The target was an ATPase from Candidatus Manganitrophus noduliformans.

Target sequence: MRKPGGERITHWLGLQKEYLHDTYKARGKPASPTVCPECGAIFRRGRWSWGVRPAGANEESCPACHRIRDRYPAGILHLSGPFFKAHKEEILNLVRHKEAEAKREHPLCRIMTVAEDEFGVIVTTTDTHLPRRIGEALWHAYHGELDLHYGQDPRLIRMNWKA

Starting minibinder sequence: SREMIENIKEVLKFMEENPPPEYKEALKEIVKEFEELIDKFAESPGENKEKYLEKVEELKKKAQGVDEDQRIDLIVLLMMLEGLIENQ

Computed backbone of the complex, before any changes:
Amino acid sequence: MRKPGGERITHWLGLQKEYLHDTYKARGKPASPTVCPECGAIFRRGRWSWGVRPAGANEESCPACHRIRDRYPAGILHLSGPFFKAHKEEILNLVRHKEAEAKREHPLCRIMTVAEDEFGVIVTTTDTHLPRRIGEALWHAYHGELDLHYGQDPRLIRMNWKA
Amino acid sequence: SREMIENIKEVLKFMEENPPPEYKEALKEIVKEFEELIDKFAESPGENKEKYLEKVEELKKKAQGVDEDQRIDLIVLLMMLEGLIENQ
């Protein structure tokens, strides 16, 4: 996030809240306990966590594995600029490290894809918080410009980091 | 799914109707080709998978020619369609 002087908020034109959200709006919550057969995350007492698989648990894909299968992101991080290009592998290693930290604490926080374009790298995530967490880590480590985009719906977020 | 396809089309229509002025013609061309790809895929989802994926990559390259915000949105939408095609 930017330090004092105001928050820069740019409308995310082109992607609508309802468009990205409704595909994963399930009727009701999974039964407790439920295990995601793809990743092993456990739904219990209203939350997903890591742990030992409970005996007799139901099986249902967690929201993160659903999004990964469908390539339907909840968050976007764009990395660009001449410093990024010069230090690409180092910066992407930090990105993966921050994902690993977040995933240990919150099973649904994952990177989905890392796609190159001519100007940089687009990272998509299964949650709305990971782009900010990574962007802030990059800003603290290297400075540069950090620009947070909100759509008309706060559930849709894009973090831009340029250095 | 059909719902995701309709949502992609709604976003594309919004982009075409609200383009940054200097990218209006480039964006119009990309959106037209994207919508044509969607329509062909919707008519024959299990056929021509390689041809659909090749067109996705072509459109990703064309997206490099528009502004940053539209480019990122287009690439994300193309990755979503790519997932639908690959799951066929």
């Amino acid at each position: 996030m930017r330090k004092p002087g105001g928050e820069r908020i740019t409308h995310w034109l082109g992607l609508q809240k309802e468009y990205l959200h409704d595909t994963y709006k399930a009727r009701g919550k999974p039964a407790s306990p439920t295990v995601c057969p793809e990743c092993g995350a456990i739904f219990r007492r209203g939350r997903w966590s890591w742990g030992v698989r409970p005996a007799g648990a139901n099986e249902e894909s967690c929201p993160a594995c659903h999004r990964i299968r469908d390539r339907y992101p909840a968050g976007i991080l764009h990395l660009s600029g001449p410093f990024f290009k010069a230090h690409k592998e180092e910066i992407l290693n930090l990105v993966r490290h921050k994902e690993a930290e977040a995933k240990r604490e919150h099973p649904l926080c994952r990177i989905m894809t890392v796609a190159e374009d001519e100007f940089g790298v687009i990272v998509t995530t299964t949650d709305t918080h990971l782009p900010r967490r990574i962007g802030e880590a990059l800003w603290h480590a290297y400075h540069g410009e950090l620009d947070l985009h909100y759509g008309q719906d706060p559930r849709l977020i894009r973090m831009n980091w340029k250095a | 799914s059909r719902e995701m396809i309709e949502n992609i089309k709604e976003v594309l229509k919004f982009m075409e109707e609200n383009p940054p002025p200097e990218y209006k013609e480039a964006l119009k061309e990309i959106v037209k080709e994207f919508e044509e790809l969607i329509d062909k895929f919707a008519e024959s989802p299990g056929e021509n998978k390689e041809k659909y994926l090749e067109k996705v990559e072509e459109l990703k390259k064309k997206a490099q020619g528009v502004d940053e915000d539209q480019r990122i949105d287009l690439i994300v939408l193309l990755m979503m369609l790519e997932g639908l095609i690959e799951n066929q």

All structures and changes in binding described here were predicted by computation, and none was checked by experiment.

## Round 1: I72W and E86D

With I72W and E86D, the binder was expected to bind far less tightly. Its Ile72, on helix 4, had rested against target strand residues His78, Ile122 and Arg158, while Glu86 formed a salt bridge with target Arg71. The variant could not be placed reliably on the target. Tryptophan may have been too bulky, or aspartate too short, and neither was kept.

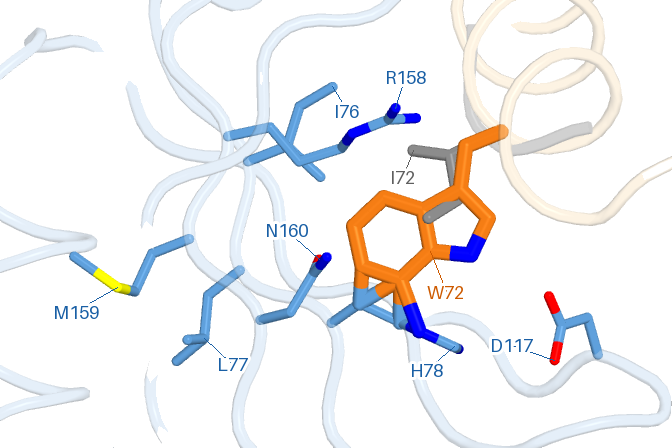
The I72W site, with the old side chain in gray, the new one in orange, and target residues including Ile76, His78 and Arg158 in blue. Only one of the repeated predictions is pictured each time, with dashes for its possible hydrogen bonds; a bond that most other predictions lack is treated as absent in the text.

## Round 2: I72T and E86Q

I72T with E86Q likely made binding looser than in the parent sequence. The smaller Thr72 still met target Ile122 and Arg158 but no longer His78, and Gln86 made a hydrogen bond to target Arg71 in place of the salt bridge. The binder also shifted. Either loss could have mattered, and the pair was discarded.

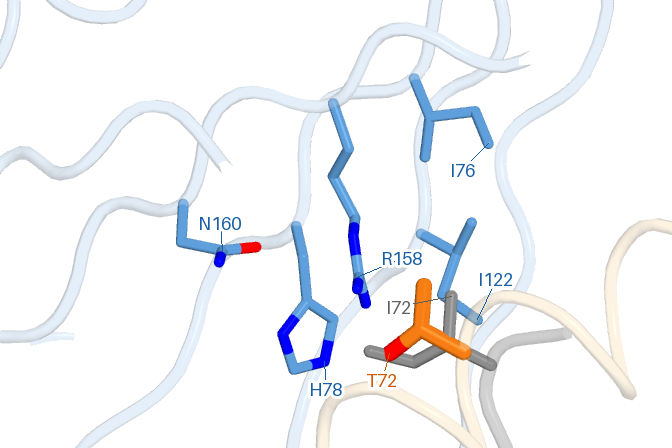
I72T beside target His78, Ile122 and Arg158.

## Round 3: I8L and D73I

In predicted binding, I8L and D73I left the binder on par with the parent sequence, which was retained. On helix 1, Ile8 had only grazed target Tyr19, and leucine found no lasting contact. On helix 4, Ile73 lay against target Trp12 without the hydrogen bond that aspartate had made. The binder shifted, but that bond appeared dispensable.

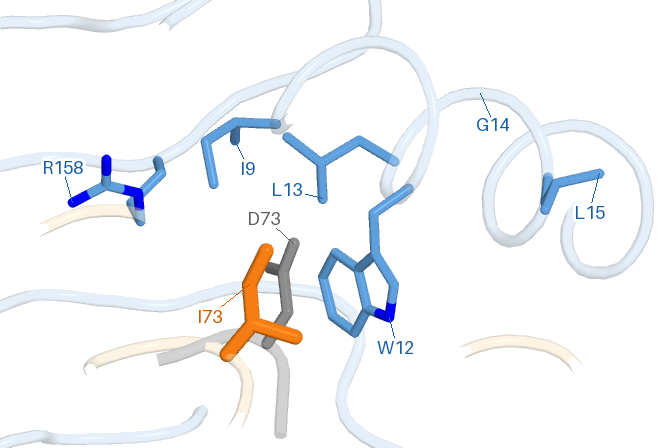
D73I near target Trp12, Leu15 and Arg158.

## Round 4: E68L and I72D

Relative to the parent sequence, E68L and I72D were predicted to strongly disfavor complex formation and were dropped. No dependable model of the complex emerged. Binder Glu68 had merely brushed the target, so suspicion fell on Asp72, which put a charge where a hydrophobic side chain had nestled against target His78, Ile122 and Arg158.

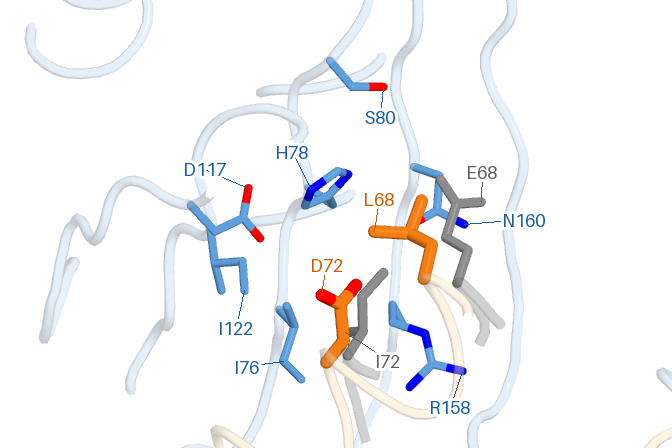
I72D and E68L with target His78, Ser80, Ile122 and Arg158.

## Round 5: Q64M

With Q64M, the binder was expected to bind about as tightly as before. Gln64, on helix 3, had touched target Asp117 and Glu118 and hydrogen-bonded to the latter's backbone. Methionine instead lay against target Asp117 and Phe119, perhaps trading a polar contact for a nonpolar one of similar value. Glutamine stayed.

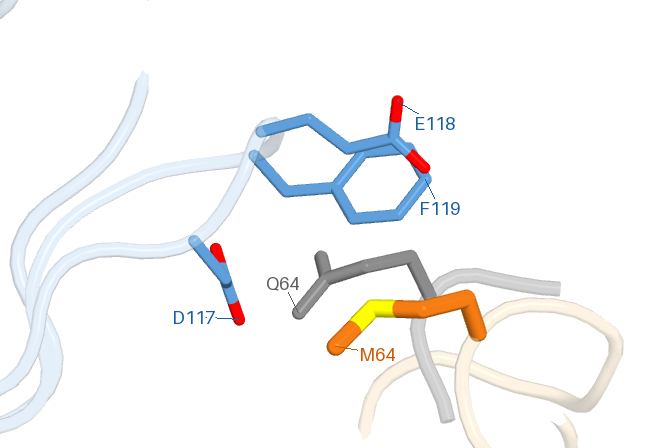
Q64M beside target Asp117, Glu118 and Phe119.

## Round 6: L84A

L84A left predicted binding level with that of the parent sequence and was not adopted. Leu84, on helix 4, had no persistent target contact, and alanine only skimmed target Arg71. Trimming this side chain therefore probably removed little from the interface.

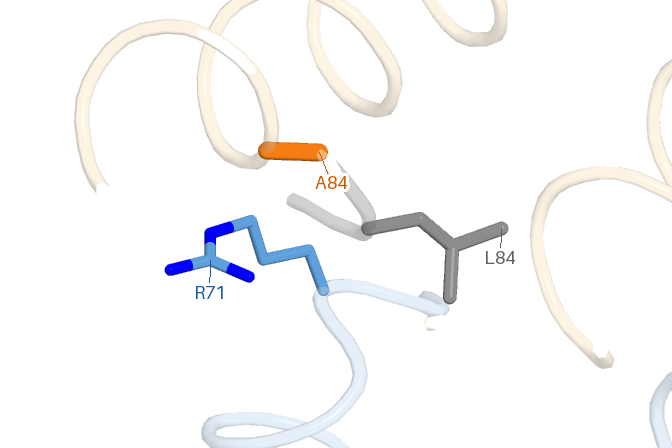
L84A near target Arg71.

## Round 7: I8E and E68Q

In modelled binding, I8E and E68Q made the binder inferior to the parent sequence, and both were rejected. Glu8 lacked isoleucine's faint contact with target Tyr19, while Gln68 remained at the margin near target His78. The binder moved, losing packing against target Trp12 and Leu15 and gaining it at His149, Gln152 and Asp153. These exchanges did not clearly explain the decline.

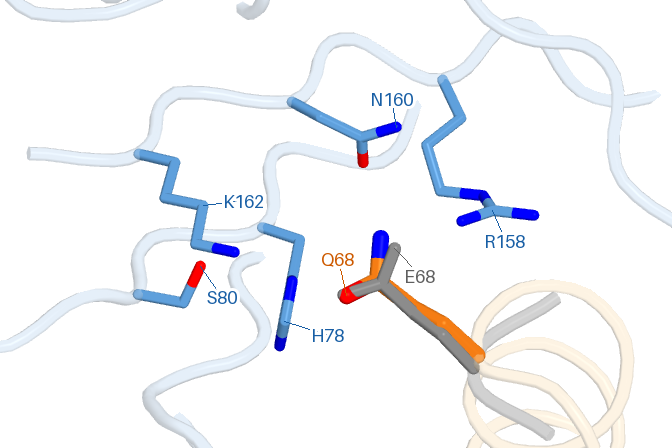
E68Q with target His78, Arg158 and Asn160.

## Round 8: N7H

Relative to the parent sequence, N7H was predicted to favor complex formation. On helix 1, Asn7 had leaned on target Tyr19 and hydrogen-bonded to its backbone. Histidine instead packed against and hydrogen-bonded to target Tyr72, as the binder shifted and its Asp73 lost packing with target Trp12. A ring that is both flat and polar plausibly suited the tyrosine. N7H entered the parent sequence.

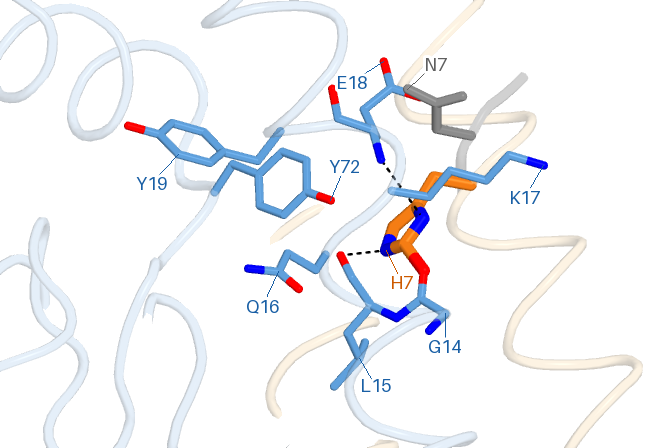
N7H with target Tyr19 and Tyr72.

## Round 9: I72T

With I72T, the binder was expected to bind less tightly, so isoleucine stayed. Threonine again lost the contact with target His78, this time with no accompanying mutation. New hydrogen bonds, including one from Thr72 to target Arg158, did not compensate, suggesting that hydrophobic fit mattered more here than added polar contacts.

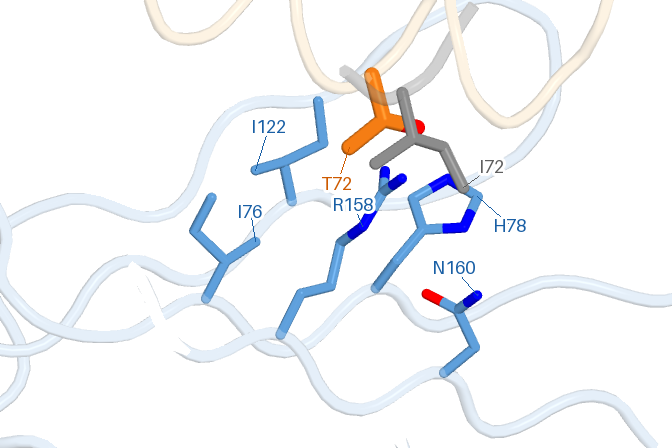
I72T among target Ile76, His78, Ile122 and Arg158.

## Round 10: M4W and I72N

M4W with I72N gave much looser predicted binding than the parent sequence and was set aside. Met4, on helix 1, had rested on target Asp70 and Tyr72, but the variant had no trustworthy placement from which to read new contacts. Bulk at binder position 4, polarity at 72, or both could have been responsible.

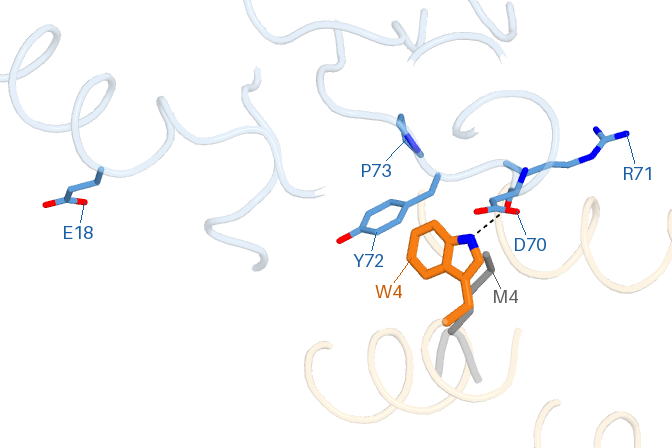
M4W near target Asp70, Arg71 and Tyr72.

## Round 11: M4R and F14Y

In predicted binding, M4R and F14Y made the binder superior to the parent sequence. Arg4 preserved methionine's packing against target Asp70 and Tyr72, and added a salt bridge to Asp70 and a hydrogen bond to its backbone. Arginine's long stem and charged tip seemed well matched to that site.

Further along helix 1, Tyr14 reached target Arg8 and Gln152, whereas the parent's Phe14 had no stable partner. Either mutation could have supplied the gain, and both were carried forward.

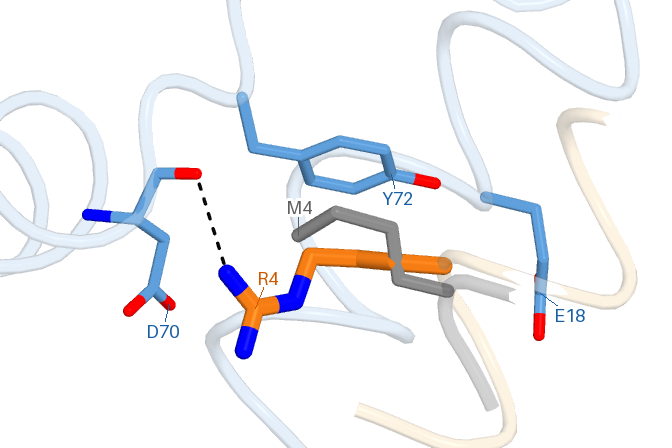
M4R beside target Glu18, Asp70 and Tyr72.

## Round 12: I72N

Relative to the parent sequence, I72N was computed to strongly disfavor complex formation and was rejected. Asparagine made only glancing contact with the target strands where isoleucine had sat snugly. Binder Asp69 also lost its salt bridge to target Arg158, and binder Val76 exchanged target Ile76 for Leu156. Ile72 thus seemed to help seat the neighboring turns of helix 4.

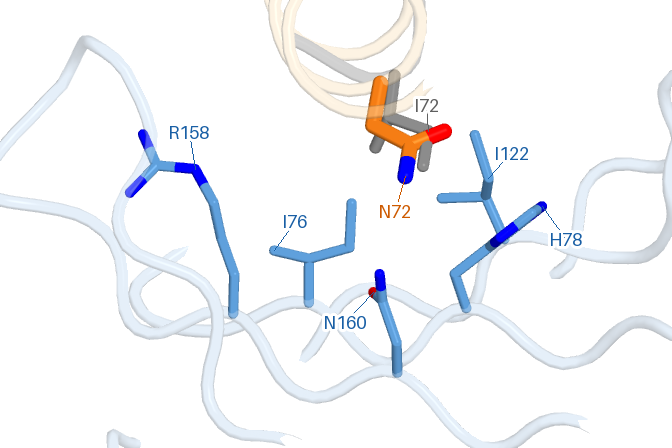
I72N among target Ile76, His78, Ile122 and Asn160.

## Round 13: R4L and R71E

With R4L and R71E, the binder was expected to bind far less tightly. Leu4 still touched target Tyr72 but gave up arginine's interactions with Asp70. On helix 4, binder Arg71 had formed a salt bridge with target Asp117, whereas Glu71 brought a negative charge close to target Glu118. Both mutations probably spoiled charge pairing, and neither was kept.

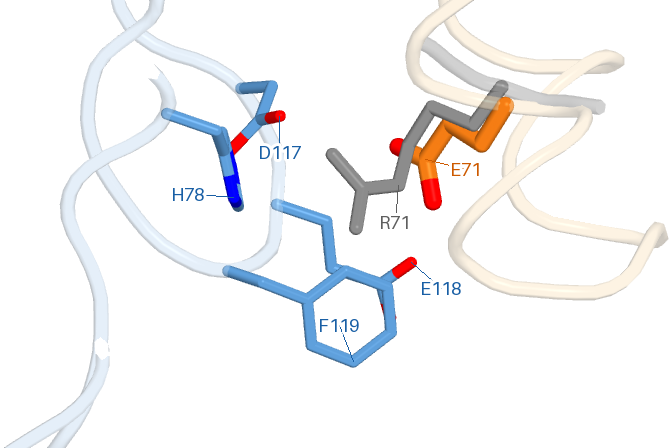
R71E facing target Asp117, Glu118 and Phe119.

## Round 14: D73E and M79Q

D73E with M79Q gave tighter predicted binding, and both joined the parent sequence. On helix 4, Met79 had lain against target Ala115, while Gln79 hydrogen-bonded to target Thr113. Glu73 only grazed target His149, surrendering aspartate's salt bridge to Arg158 and contacts with Gln152. The new hydrogen bond may have helped, but the contacts did not fully explain the gain, and neither mutation was tried alone.

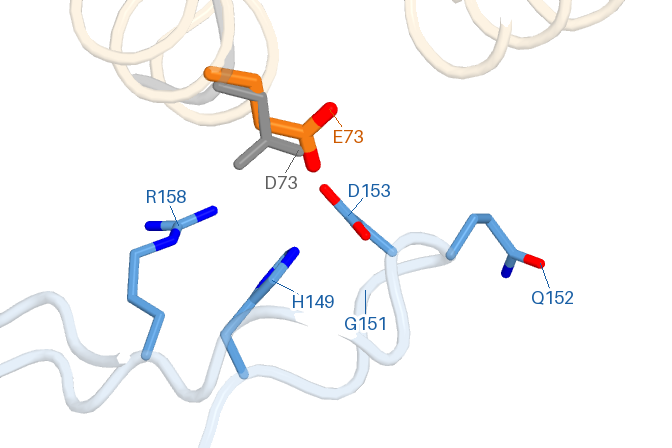
D73E near target His149, Gln152 and Arg158.

## Round 15: I75L and V76L

In modelled binding, I75L and V76L made the binder far inferior to the parent sequence and were discarded. Leu75 lost isoleucine's hold on target Ile122, and Leu76 met target Ile76 but no longer Pro73. Further along helix 4, Gln79 lost its bond to target Thr113, and Met80 its packing against Pro73. Since both replacements were hydrophobic, this surface apparently discriminated by shape.

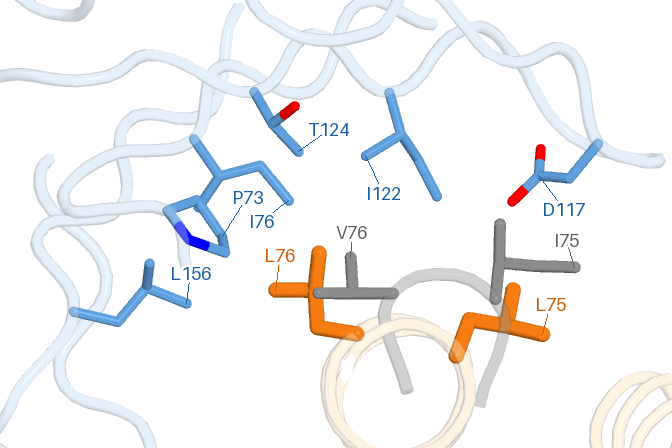
I75L and V76L with target Pro73, Ile76 and Ile122.

## Round 16: K28E and N87Q

K28E and N87Q were predicted to leave complex formation essentially unaffected, so the parent sequence stood. Position 28, on helix 2, had no lasting target contact with either charge. At the end of helix 4, Asn87 had hydrogen-bonded to the backbone of target Arg69, while the longer Gln87 touched and bonded to target Asp70, apparently an even exchange.

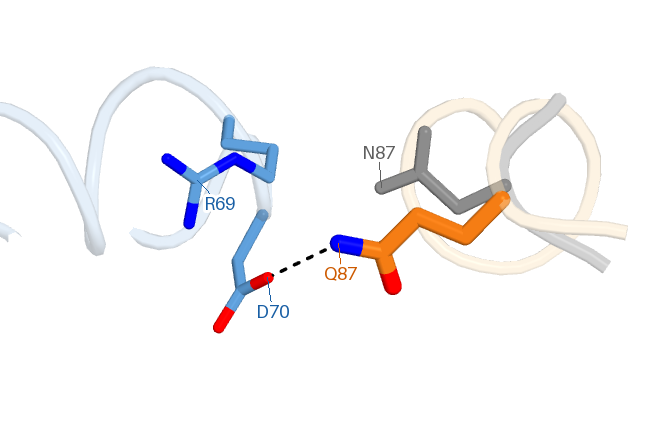
N87Q beside target Arg69 and Asp70.

## Round 17: R4F and N87E

With R4F and N87E, the binder was expected to bind much less tightly, and the pair was dropped. Phe4 lay against target Tyr24, Asp70 and Tyr72 but could not reproduce arginine's salt bridge or hydrogen bond. Glu87 lost the bond to target Arg69 and sat near the negative Asp70. Removing that aspartate's positive partner while adding a like charge was a plausible cause.

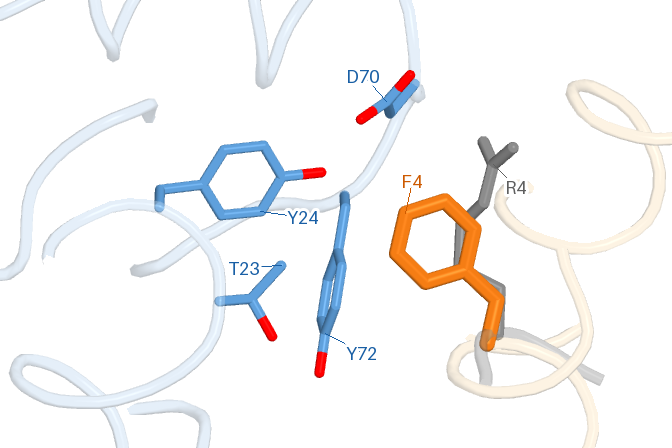
R4F with target Tyr24, Asp70 and Tyr72.

## Round 18: Q79Y

Q79Y left predicted binding on par with the parent sequence and was not adopted. Tyrosine replaced the hydrogen bond to target Thr113 with packing across target Arg71, Pro73, Met112 and Thr113. Binder Glu86 meanwhile lost its salt bridge to target Arg71, so gains and losses may have cancelled.

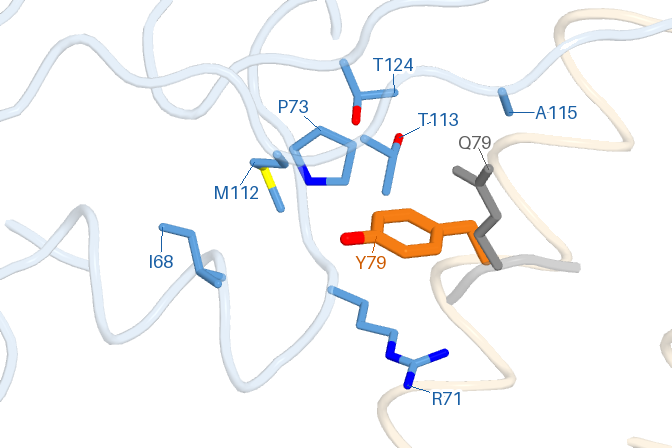
Q79Y among target Arg71, Pro73, Met112 and Thr113.

## The final design

The best design carried M4R, N7H, F14Y, D73E and M79Q. It was predicted to bind far better than the starting sequence, with a confidently modelled interface.

Final sequence: SRERIEHIKEVLKYMEENPPPEYKEALKEIVKEFEELIDKFAESPGENKEKYLEKVEELKKKAQGVDEDQRIELIVLLQMLEGLIENQ

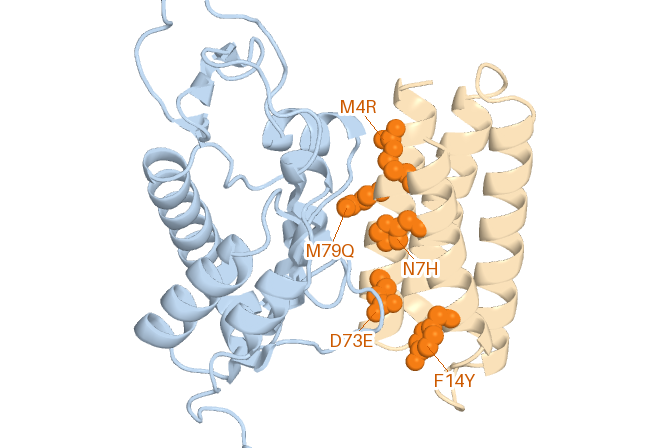
The final complex, with the target in pale blue, the binder in pale orange, and side chains that differ from the start as orange spheres.

The predictions favored a closely fitted hydrophobic face on binder helix 4, with Ile72, Ile75 and Val76 covering target Pro73, Ile76, His78 and Ile122. The evidence was clearest for Ile72, where threonine or asparagine alone was harmful. Around this face, binder Asp69 paired with target Arg158, binder Arg71 with target Asp117, and binder Glu82 and Glu86 with target Arg71. Binder position 79 accepted either a hydrogen-bonding glutamine or a broadly packing tyrosine.

On helix 1, the models favored side chains that combined packing with polarity: arginine at 4 against target Asp70 and histidine at 7 against target Tyr72, with a possible contribution from tyrosine at 14. They disfavored polar residues at binder position 72 and, on the evidence of paired mutations, tryptophan there, leucines at 75 and 76, loss of the positive charge at 4, and acidic side chains near target Asp70 or Glu118.